Designing an antibody Fv against a bacterial heavy-metal-associated domain

The target, from a bacterial heavy-metal-associated domain-containing protein: MKTNLRTEDLTCPSCIKKIESGIGKKEGVSKVDVKFNLNKVTVEHDESVTGDELKNVIEKLGYPVKSVKSSA

The starting binder, an antibody Fv: VH: EVQLVQSGAEVKKPGASVKVSCKASGYTFTSYDMHWVRQAPGQGLEWIGYIFLKLLIPTYARKFQGRVTMTADTSTSTVYMELSSLRSEDTAVYYCARFISEYYGGMAYWGQGTLVTVSS VL: DVQVTQSPSSLSASVGDRVTITCRSSQSEEYKNHIIEISWYLHKPGKAPQLLIYEDTDRASGVPDRFSGSGSGTDFTLTISSLQPEDFATYYCQQDLHNLYTFGQGTKVEIK

Folding the sequences together gives this model.
């Protein structure tokens, strides 16, 4: 499964590392990619992980999430 | 309507530099990246890099690191790509291009292209 | 540096044929845990490239539904379900991997 999350503006390279590390620790996540220029976090994960769980991880790191879109 | 208008053709000698401009209109200039792509005669498309205009941060393909500089003038909505130490292999049509939206990749808007010819 | 290889490099087809073009990433070890996203372009001599597909599968505005993108991981496909006379062009995939955007070498589609 692939989930795209749009954040509010990401303003620094350290945002990339924080989000990648936080998402990468979640069980069921295999890959994570952050495009700070598009405010986009893309996550490959199994069916045990939901988009809302991924949103919560990112928001707890301090990065508001504007939208979540998942595909099988 | 989104428009990207580039500066005119250039003829340069090896070792010189060229600076190509791309003037944008019809959208909020600083909300999008500007990418540069070239095509040499008989060759495919080659990505050079982009500048993230919200923060004025460029990213360059490794092949061009050290030779390319991308800058912008937000007061005129214009992006510049300067390529130095020109070689004959740099002869190409150079395009500026913008993504389809603020949120998705995919270069939907292209300038008309600028021919740069490097010859002795 | 990451590389992207299209297959085939060229093909000949008739109007109405189903055409399939593949795009394969040979991503480096340093980006192996990052996600690849693909866009597809049509390019004719003397014109700027035209975006067909972005985000692997989404058609750009005005692109006919005979064009479809599919695939995931390192292997991606552009399919033209029924080739039309205006579809003779060179097609490029473009890989977005860790904010590096790399074009494939192109696939020239010619009419028989």
């Amino acid at each position: 499964m692939k989930t795209n999350l749009r954040t509010e503006d990401l303003t620094c390279p350290s945002c990339i590392k924080k989000i990648e590390s936080g998402i990468g620790k979640k069980e069921g996540v295999s890959k994570v990619d952050v495009k700070f220029n598009l405010n986009k976090v893309t996550v490959e994960h199994d069916e045990s992980v939901t988009g809302d769980e991924l949103k919560n991880v990112i928001e707890k790191l301090g990065y508001p999430v504007k939208s979540v879109k998942s595909s099988a | 309507e989104v428009q990207l208008v580039q500066s005119g053709a250039e003829v340069k000698k090896p070792g010189a530099s060229v600076k190509v401009s791309c003037k944008a209109s019809g959208y909020t200039f600083t909300s999008y990246d500007m990418h540069w792509v070239r095509q040499a005669p008989g060759q495919g498309l080659e990505w050079i890099g982009y500048i993230f205009l919200k923060l004025l941060i460029p990213t360059y393909a490794r092949k061009f690191q050290g030779r390319v500089t991308m800058t912008a003038d937000t007061s005129t909505s214009t992006v510049y790509m300067e390529l130095s130490s020109l070689r004959s292999e740099d002869t190409a049509v150079y395009y500026c291009a913008r993504f389809i939206s603020e949120y998705y990749g995919g270069m939907a808007y292209w300038g008309q292209g600028t021919l740069v010819t490097v010859s002795s | 540096d990451v590389q992207v290889t299209q297959s085939p490099s060229s093909l000949s087809a008739s109007v109405g044929d189903r055409v399939t073009i593949t795009c394969r990433s040979s991503q480096s070890e340093e980006y192996k845990n990052h996600i690849i996203e693909i866009s597809w372009y049509l390019h004719k001599p003397g014109k700027a490239p035209q975006l067909l597909i972005y985000e692997d599968t989404d058609r750009a505005s005005g692109v006919p539904d005979r064009f479809s993108g599919s695939g995931s991981g390192t292997d991606f496909t552009l399919t033209i379900s029924s080739l039309q006379p205006e579809d003779f062009a060179t097609y490029y995939c473009q890989q977005d991997l860790h904010n590096l955007y790399t074009f494939g070498q192109g696939t020239k589609v010619e009419i028989k």

The site lies mostly on strands rich in basic residues, including Lys2, Arg6, Lys31, Lys35, Lys40 and Lys69, alongside acidic Asp33 and Glu44. It also takes in a short helical stretch, Phe36 to Leu38, and the loop residues Asp9 and Thr11.

Binder residues carry H: for the heavy chain or L: for the light chain and are numbered sequentially along each; target residues have no prefix. Each candidate is made from, and compared with, the best design so far, called the working design. All structures and effects come from comparing computed models, and none is measured.

Does H:Y103V, in CDR-H3, leave predicted binding better or worse than in the starting design?

Result: Worse. H:Tyr103 lies against Arg6 and makes a backbone hydrogen bond with it, whereas the valine version cannot be placed reliably on the target. A short, branched side chain probably cannot replace the broad ring against arginine. The tyrosine stays.

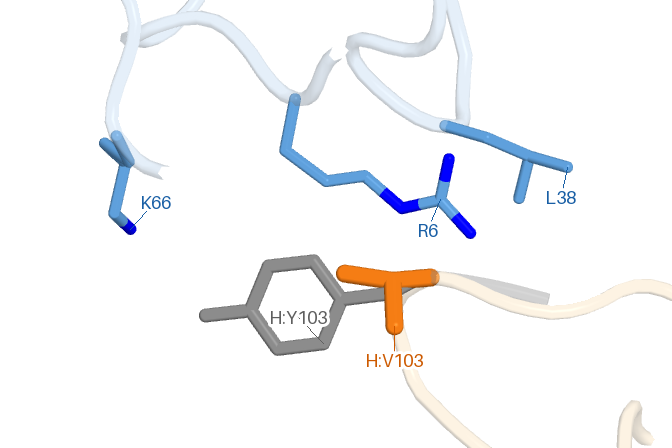
H:Y103V near Arg6, Leu38 and Lys66, with the old side chain in gray, the new one in orange and target residues in blue. Only one of the repeated predictions is pictured each time, with dashes for its possible hydrogen bonds; the text follows the consensus of the predictions, so the two can differ.

If we make L:D96E, in CDR-L3, do we lose affinity?

Result: No, predicted affinity is about the same. Either acid rests against Lys35 and forms a salt bridge with it. The longer glutamate also comes close to the like charge of Asp33, which may cancel any benefit of its reach. The working design is unchanged.

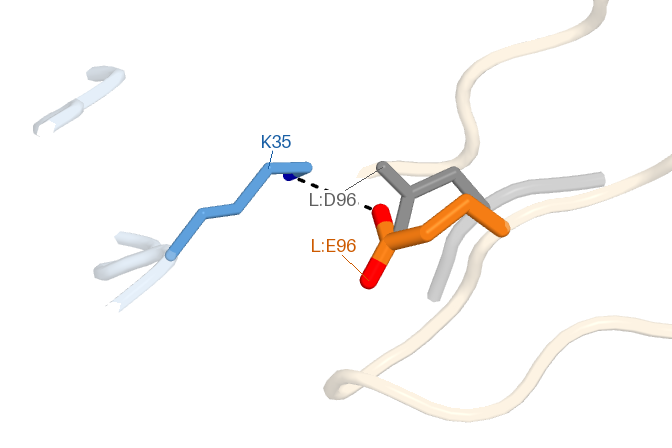
L:D96E beside target Lys35.

Compared with the working design, does the H:F52Y version, altered in CDR-H2, show improved binding?

Result: No, modelled binding is on a par. Both rings sit against Phe36 and Asn37, so the added hydroxyl seems to matter little. A hydrogen bond appears between L:Tyr101 and Asn37 without evident benefit, and we keep phenylalanine.

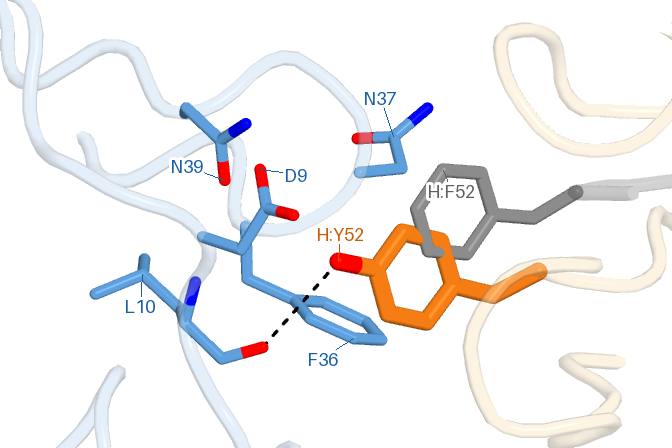
H:F52Y with target Asp9, Leu10, Phe36, Asn37 and Asn39.

Which tag fits L:N99F, in CDR-L3: better, worse or tie?

Result: Better, by prediction. The asparagine only grazes the stretch from Val34 to Asn37, while phenylalanine settles against Lys35, Phe36 and Asn37. The larger ring plausibly buries surface that was poorly covered.

Other contacts shift too. H:Tyr103 meets Asn39, H:Tyr104 meets Lys40, and L:Lys32 gains a backbone hydrogen bond to Lys31. Meanwhile L:His34 loses its bond to Glu20, and H:Asp33 and L:Asp96 lose their packing against Asn37 and Lys35, respectively. The mutation joins the working design.

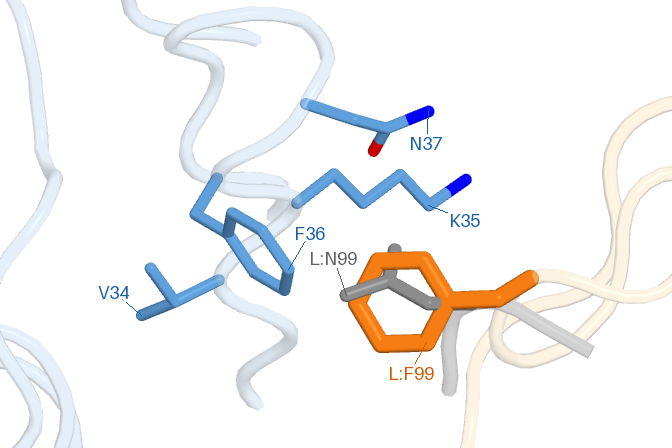
L:N99F beside target Val34, Lys35, Phe36 and Asn37.

With L:Phe99 in place, could L:D96E boost binding?

Result: Yes, it is predicted to. Aspartate now makes only the salt bridge with Lys35; glutamate, one methylene longer, both pairs with the lysine and packs against it. The close approach to Asp33 is not seen this time, and H:Tyr103 gains a backbone hydrogen bond to Lys40. We carry the mutation forward, noting that a neutral change can become useful once its surroundings change.

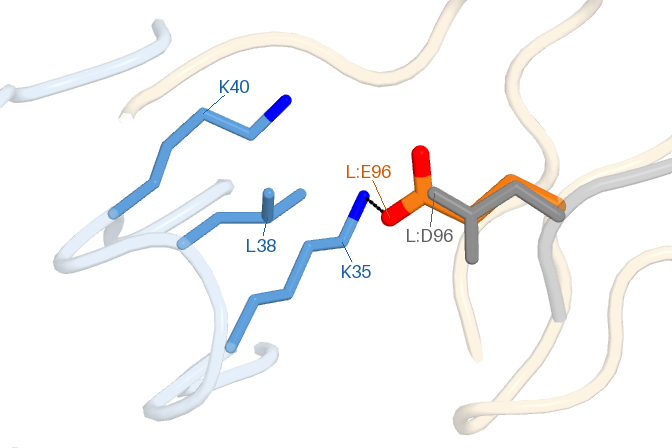
L:D96E with target Lys35, Leu38 and Lys40.

Does L:E55W, in CDR-L2, make the binder hold the target better or worse?

Result: Worse, in the model. L:Glu55 forms salt bridges with Lys40 and Lys69 and a hydrogen bond with Asn4. Tryptophan trades these for packing against Asn4 and Lys69 to Ser71, and L:Glu37 loses its hold on Lys2 and Asn4. New contacts elsewhere do not make up the difference, which suggests that this basic patch needs charge more than bulk. The glutamate stays.

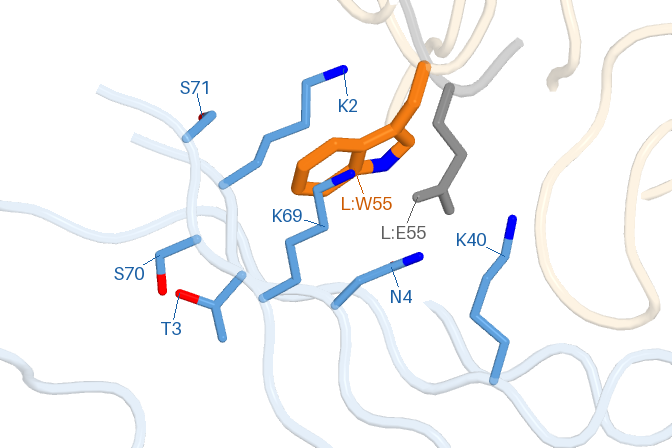
L:E55W among target Lys2, Asn4, Lys40 and Lys69 to Ser71.

If we make H:F99G, in CDR-H3, does affinity fall?

Result: No, predicted affinity rises. Phenylalanine touches Leu38, and glycine has no lasting contact with the target, so the local contacts do not explain the gain. Removing the ring may let neighbors settle: H:Tyr50 gains a hydrogen bond to Asn37 as L:Tyr101 loses its own, and L:Ile36 gains a backbone hydrogen bond to Lys2. The working design takes the glycine.

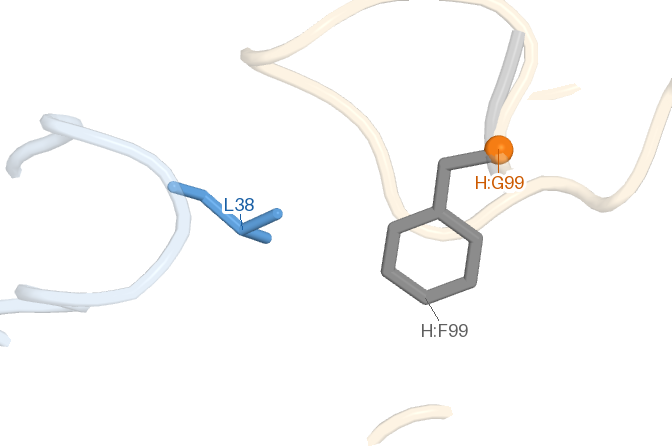
H:F99G beside target Leu38.

Set against the working design, does L:H34Y, in CDR-L1, improve binding?

Result: No, computed binding declines sharply. L:His34 both touches Asp33 and hydrogen-bonds to it, and tyrosine keeps only the touch. Neighboring L:Ile35 also loses its packing and backbone bond with Asp33, and H:Tyr50 loses its bond to Asn37. The longer side chain probably upsets the loop's fit along the strand, so histidine remains.

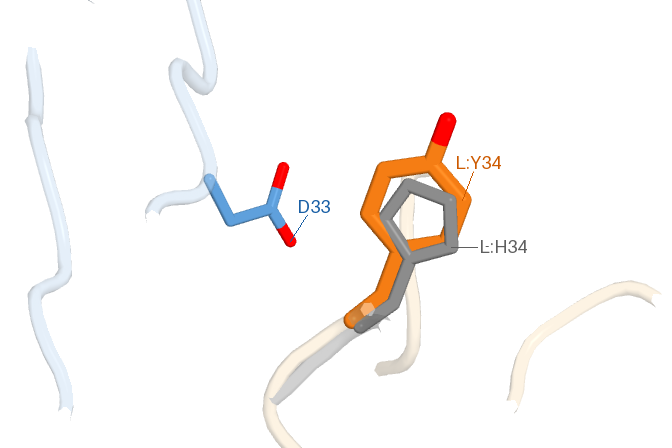
L:H34Y beside target Asp33.

Would you label H:Y50Q, in CDR-H2, better, worse or a tie?

Result: Worse, as modelled. H:Tyr50 presses against Asn37 and hydrogen-bonds to it. Glutamine can form such bonds in principle, but here it hardly reaches Asn37, perhaps because it lacks the ring's length and rigidity. A new bond from L:Thr57 to Lys69 does not compensate, and we keep tyrosine.

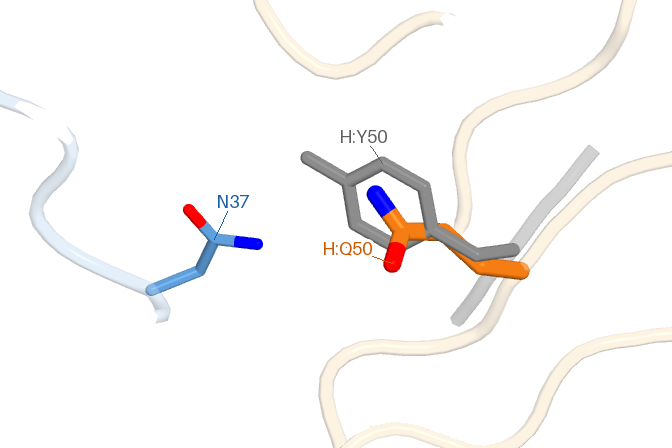
H:Y50Q beside target Asn37.

Could L:I35H, in CDR-L1, strengthen binding?

Result: No, it is expected to weaken binding greatly. L:Ile35 nestles among Lys31, Asp33, Thr42, Val43 and Glu44, with a backbone hydrogen bond to Asp33. Histidine contacts Lys2, Thr42 and Glu44 and bonds to Glu44, but gives up the rest. L:Lys32 also loses its bond to Lys31, and CDR-H2 its packing against Thr11. A flat, polar ring seems a poor substitute for a branched hydrocarbon here, and the candidate is dropped.

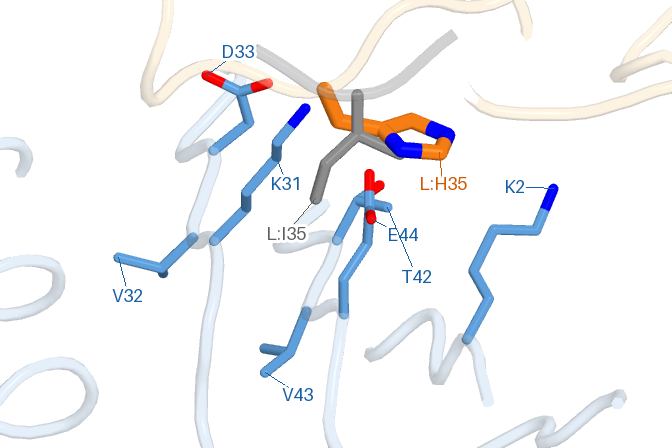
L:I35H among target Lys2, Lys31 to Asp33 and Thr42 to Glu44.

Is binding better or worse after L:K32Y, in CDR-L1?

Result: Neither; predicted binding looks about equal. Both residues meet Lys31 through a backbone hydrogen bond, which probably explains why such different side chains can be exchanged. The working design keeps lysine.

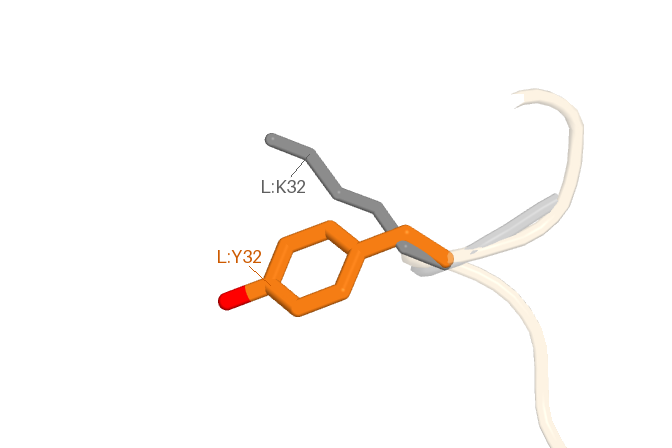
L:K32Y, with no target residue near enough to be drawn.

If we make H:Y50T, do we give up affinity?

Result: Yes, predicted affinity falls steeply. Threonine keeps neither the packing nor the hydrogen bond that tyrosine makes with Asn37. Although L:Ile35 gains a backbone bond to Lys35, H:Phe52 leaves Thr11 and Phe36, and L:Glu96 loses its salt bridge. Together with the glutamine result, this suggests that the tyrosine's reach helps seat the surrounding interface. It stays.

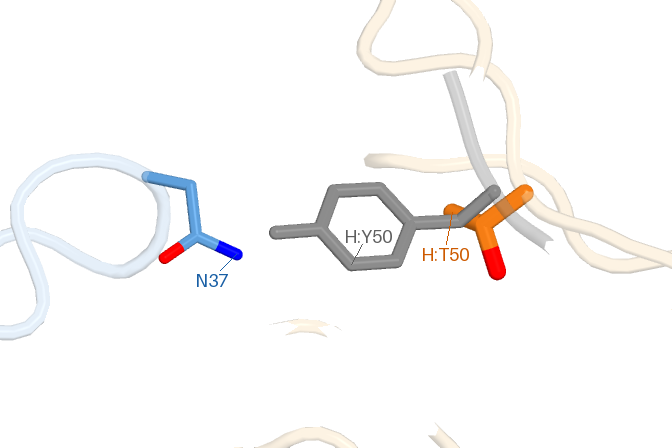
H:Y50T near target Asn37.

Does the L:I35Q version bind better than the working design?

Result: No, it is predicted to bind far worse. Isoleucine spans the strands carrying Asp33 and Thr42, but with glutamine no dependable arrangement of the complex emerges, so there are no new contacts to read. As with histidine, the likely cause is the loss of a well-fitting nonpolar side chain. We keep isoleucine.

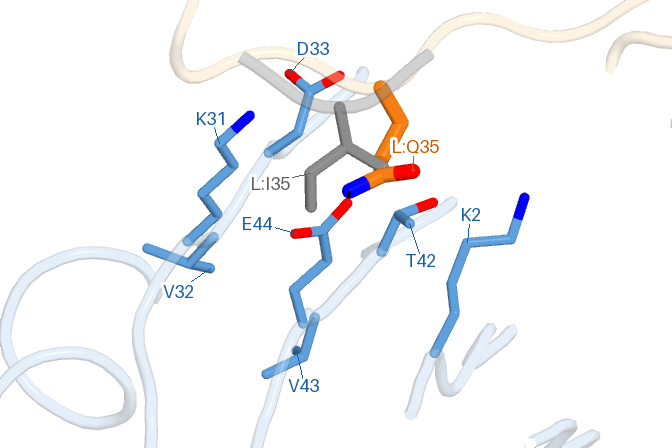
L:I35Q with target Lys2, Lys31 to Asp33 and Thr42 to Glu44.

On the present working design, is H:F52Y better, worse or a tie?

Result: A predicted tie. Tyrosine preserves the contacts with Phe36 and Asn37, while both this position and H:Leu55 lose touch with Thr11. That hints that the Thr11 contacts contribute little. Phenylalanine remains.

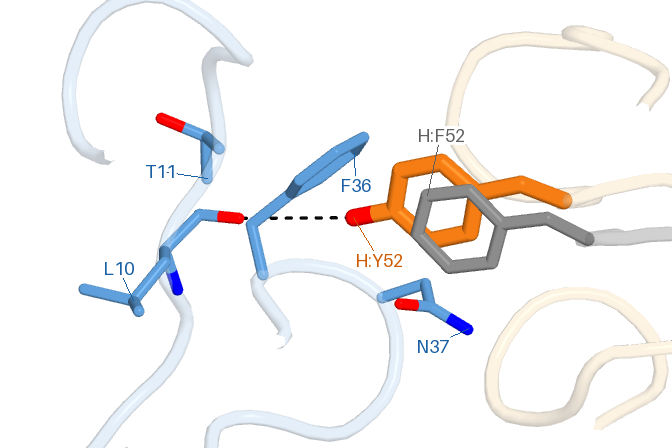
H:F52Y with target Leu10, Thr11, Phe36 and Asn37.

Could L:E96D, a return to the starting residue, boost binding?

Result: No, modelled binding drops a long way. Aspartate retains the salt bridge with Lys35 but no longer packs against it, and the backbone bond from L:Ile36 to Lys2 disappears. Since the charge is the same, side-chain length appears to be what counts in this setting. Glutamate is retained.

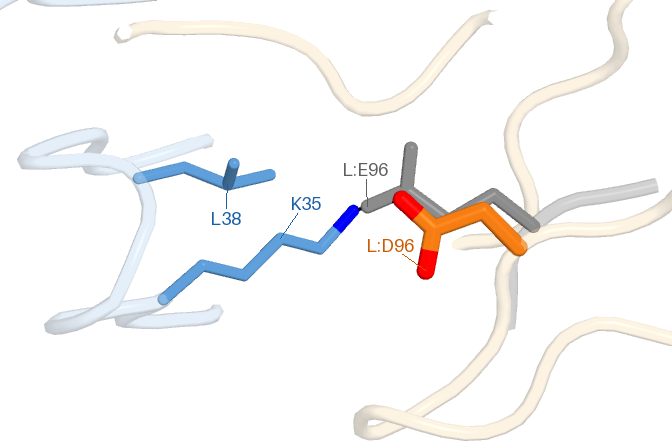
L:E96D beside target Lys35 and Leu38.

Does L:K32P leave the binder better or worse at binding?

Result: Far worse, by prediction. The backbone hydrogen bond to Lys31 survives, and L:Ile35 even gains one to Lys35, so the contacts do not account for the loss. Because tyrosine is tolerated here, a reasonable guess is that proline's restricted backbone strains CDR-L1. Lysine stays.

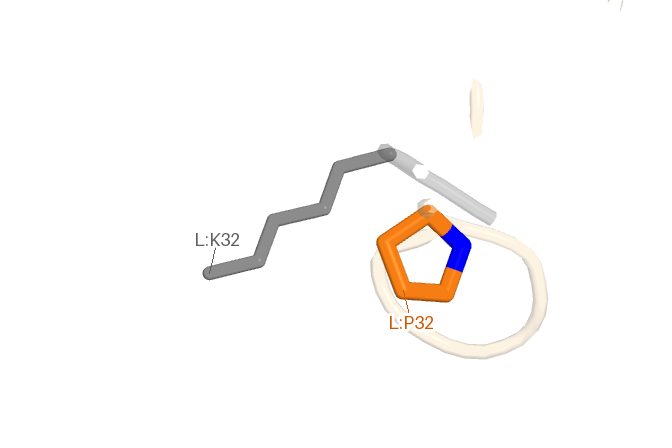
L:K32P, with no target residue close enough to appear.

If we make L:E37Y, in CDR-L1, do we lose affinity?

Result: Yes, computed affinity falls heavily. L:Glu37 forms salt bridges with Lys2, Lys35 and Lys40 and a hydrogen bond with Asn4. The tyrosine version finds no trustworthy position on the target, probably because a neutral ring cannot balance this cluster of positive charges. The candidate is set aside.

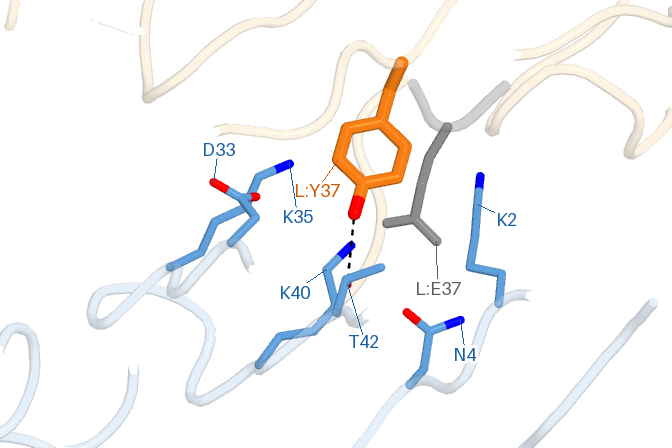
L:E37Y among target Lys2, Asn4, Asp33, Lys35, Lys40 and Thr42.

Compared with the working design, does L:E37W improve binding?

Result: No, predicted binding is much poorer. Tryptophan lies against Lys2, Asn4 and Thr42 but replaces none of the glutamate's polar bonds. L:Glu55 also loses its salt bridge with Lys69, and H:Phe52 its contact with Thr11. Both aromatic substitutions point to a need for negative charge, although their bulk may also be at fault. Glutamate stays.

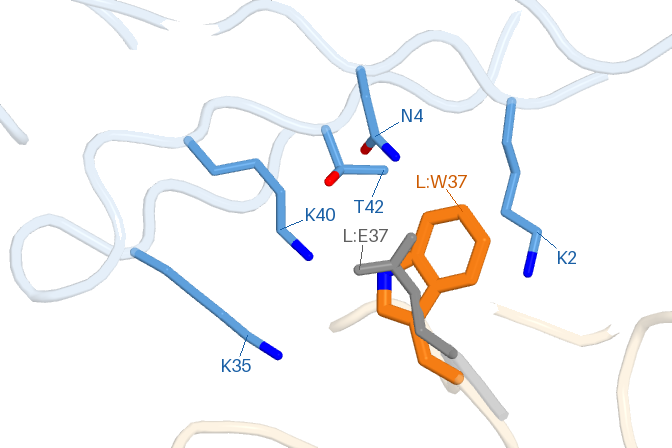
L:E37W among target Lys2, Asn4, Lys35, Lys40 and Thr42.

The best design overall is L:N99F/L:D96E/H:F99G. It is predicted to bind far better than the starting Fv, with moderate confidence in the modelled interface.

Its sequence: VH: EVQLVQSGAEVKKPGASVKVSCKASGYTFTSYDMHWVRQAPGQGLEWIGYIFLKLLIPTYARKFQGRVTMTADTSTSTVYMELSSLRSEDTAVYYCARGISEYYGGMAYWGQGTLVTVSS VL: DVQVTQSPSSLSASVGDRVTITCRSSQSEEYKNHIIEISWYLHKPGKAPQLLIYEDTDRASGVPDRFSGSGSGTDFTLTISSLQPEDFATYYCQQELHFLYTFGQGTKVEIK

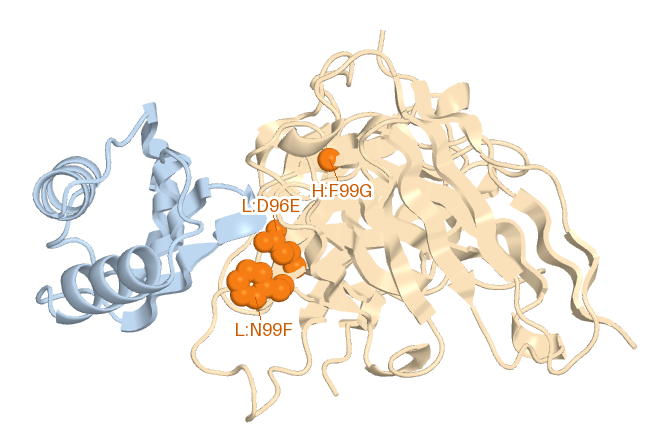
The whole final complex, with the target in pale blue, the binder in pale orange and the side chains that differ from the start as orange spheres.

Against this target, the predictions favor acidic side chains facing the lysines: L:Glu37 among Lys2, Lys35 and Lys40, L:Glu55 toward Lys40 and Lys69, and, once L:Phe99 is present, the longer glutamate at L:96 against Lys35. Near Asp33 they favor nonpolar L:Ile35 and hydrogen-bonding L:His34. Around Phe36 and Asn37 they favor rings, namely L:Phe99, H:Tyr50 and either phenylalanine or tyrosine at H:52. H:Tyr103 is preferred to valine against Arg6, while at H:99 glycine does better than phenylalanine.

They argue against trading the acids at L:37 or L:55 for aromatics, placing polar residues at L:35, shortening H:Tyr50, or introducing tyrosine at L:34 or proline at L:32. In these models, a larger side chain helps where it covers a loosely touched surface and hurts where it displaces a salt bridge or hydrogen bond.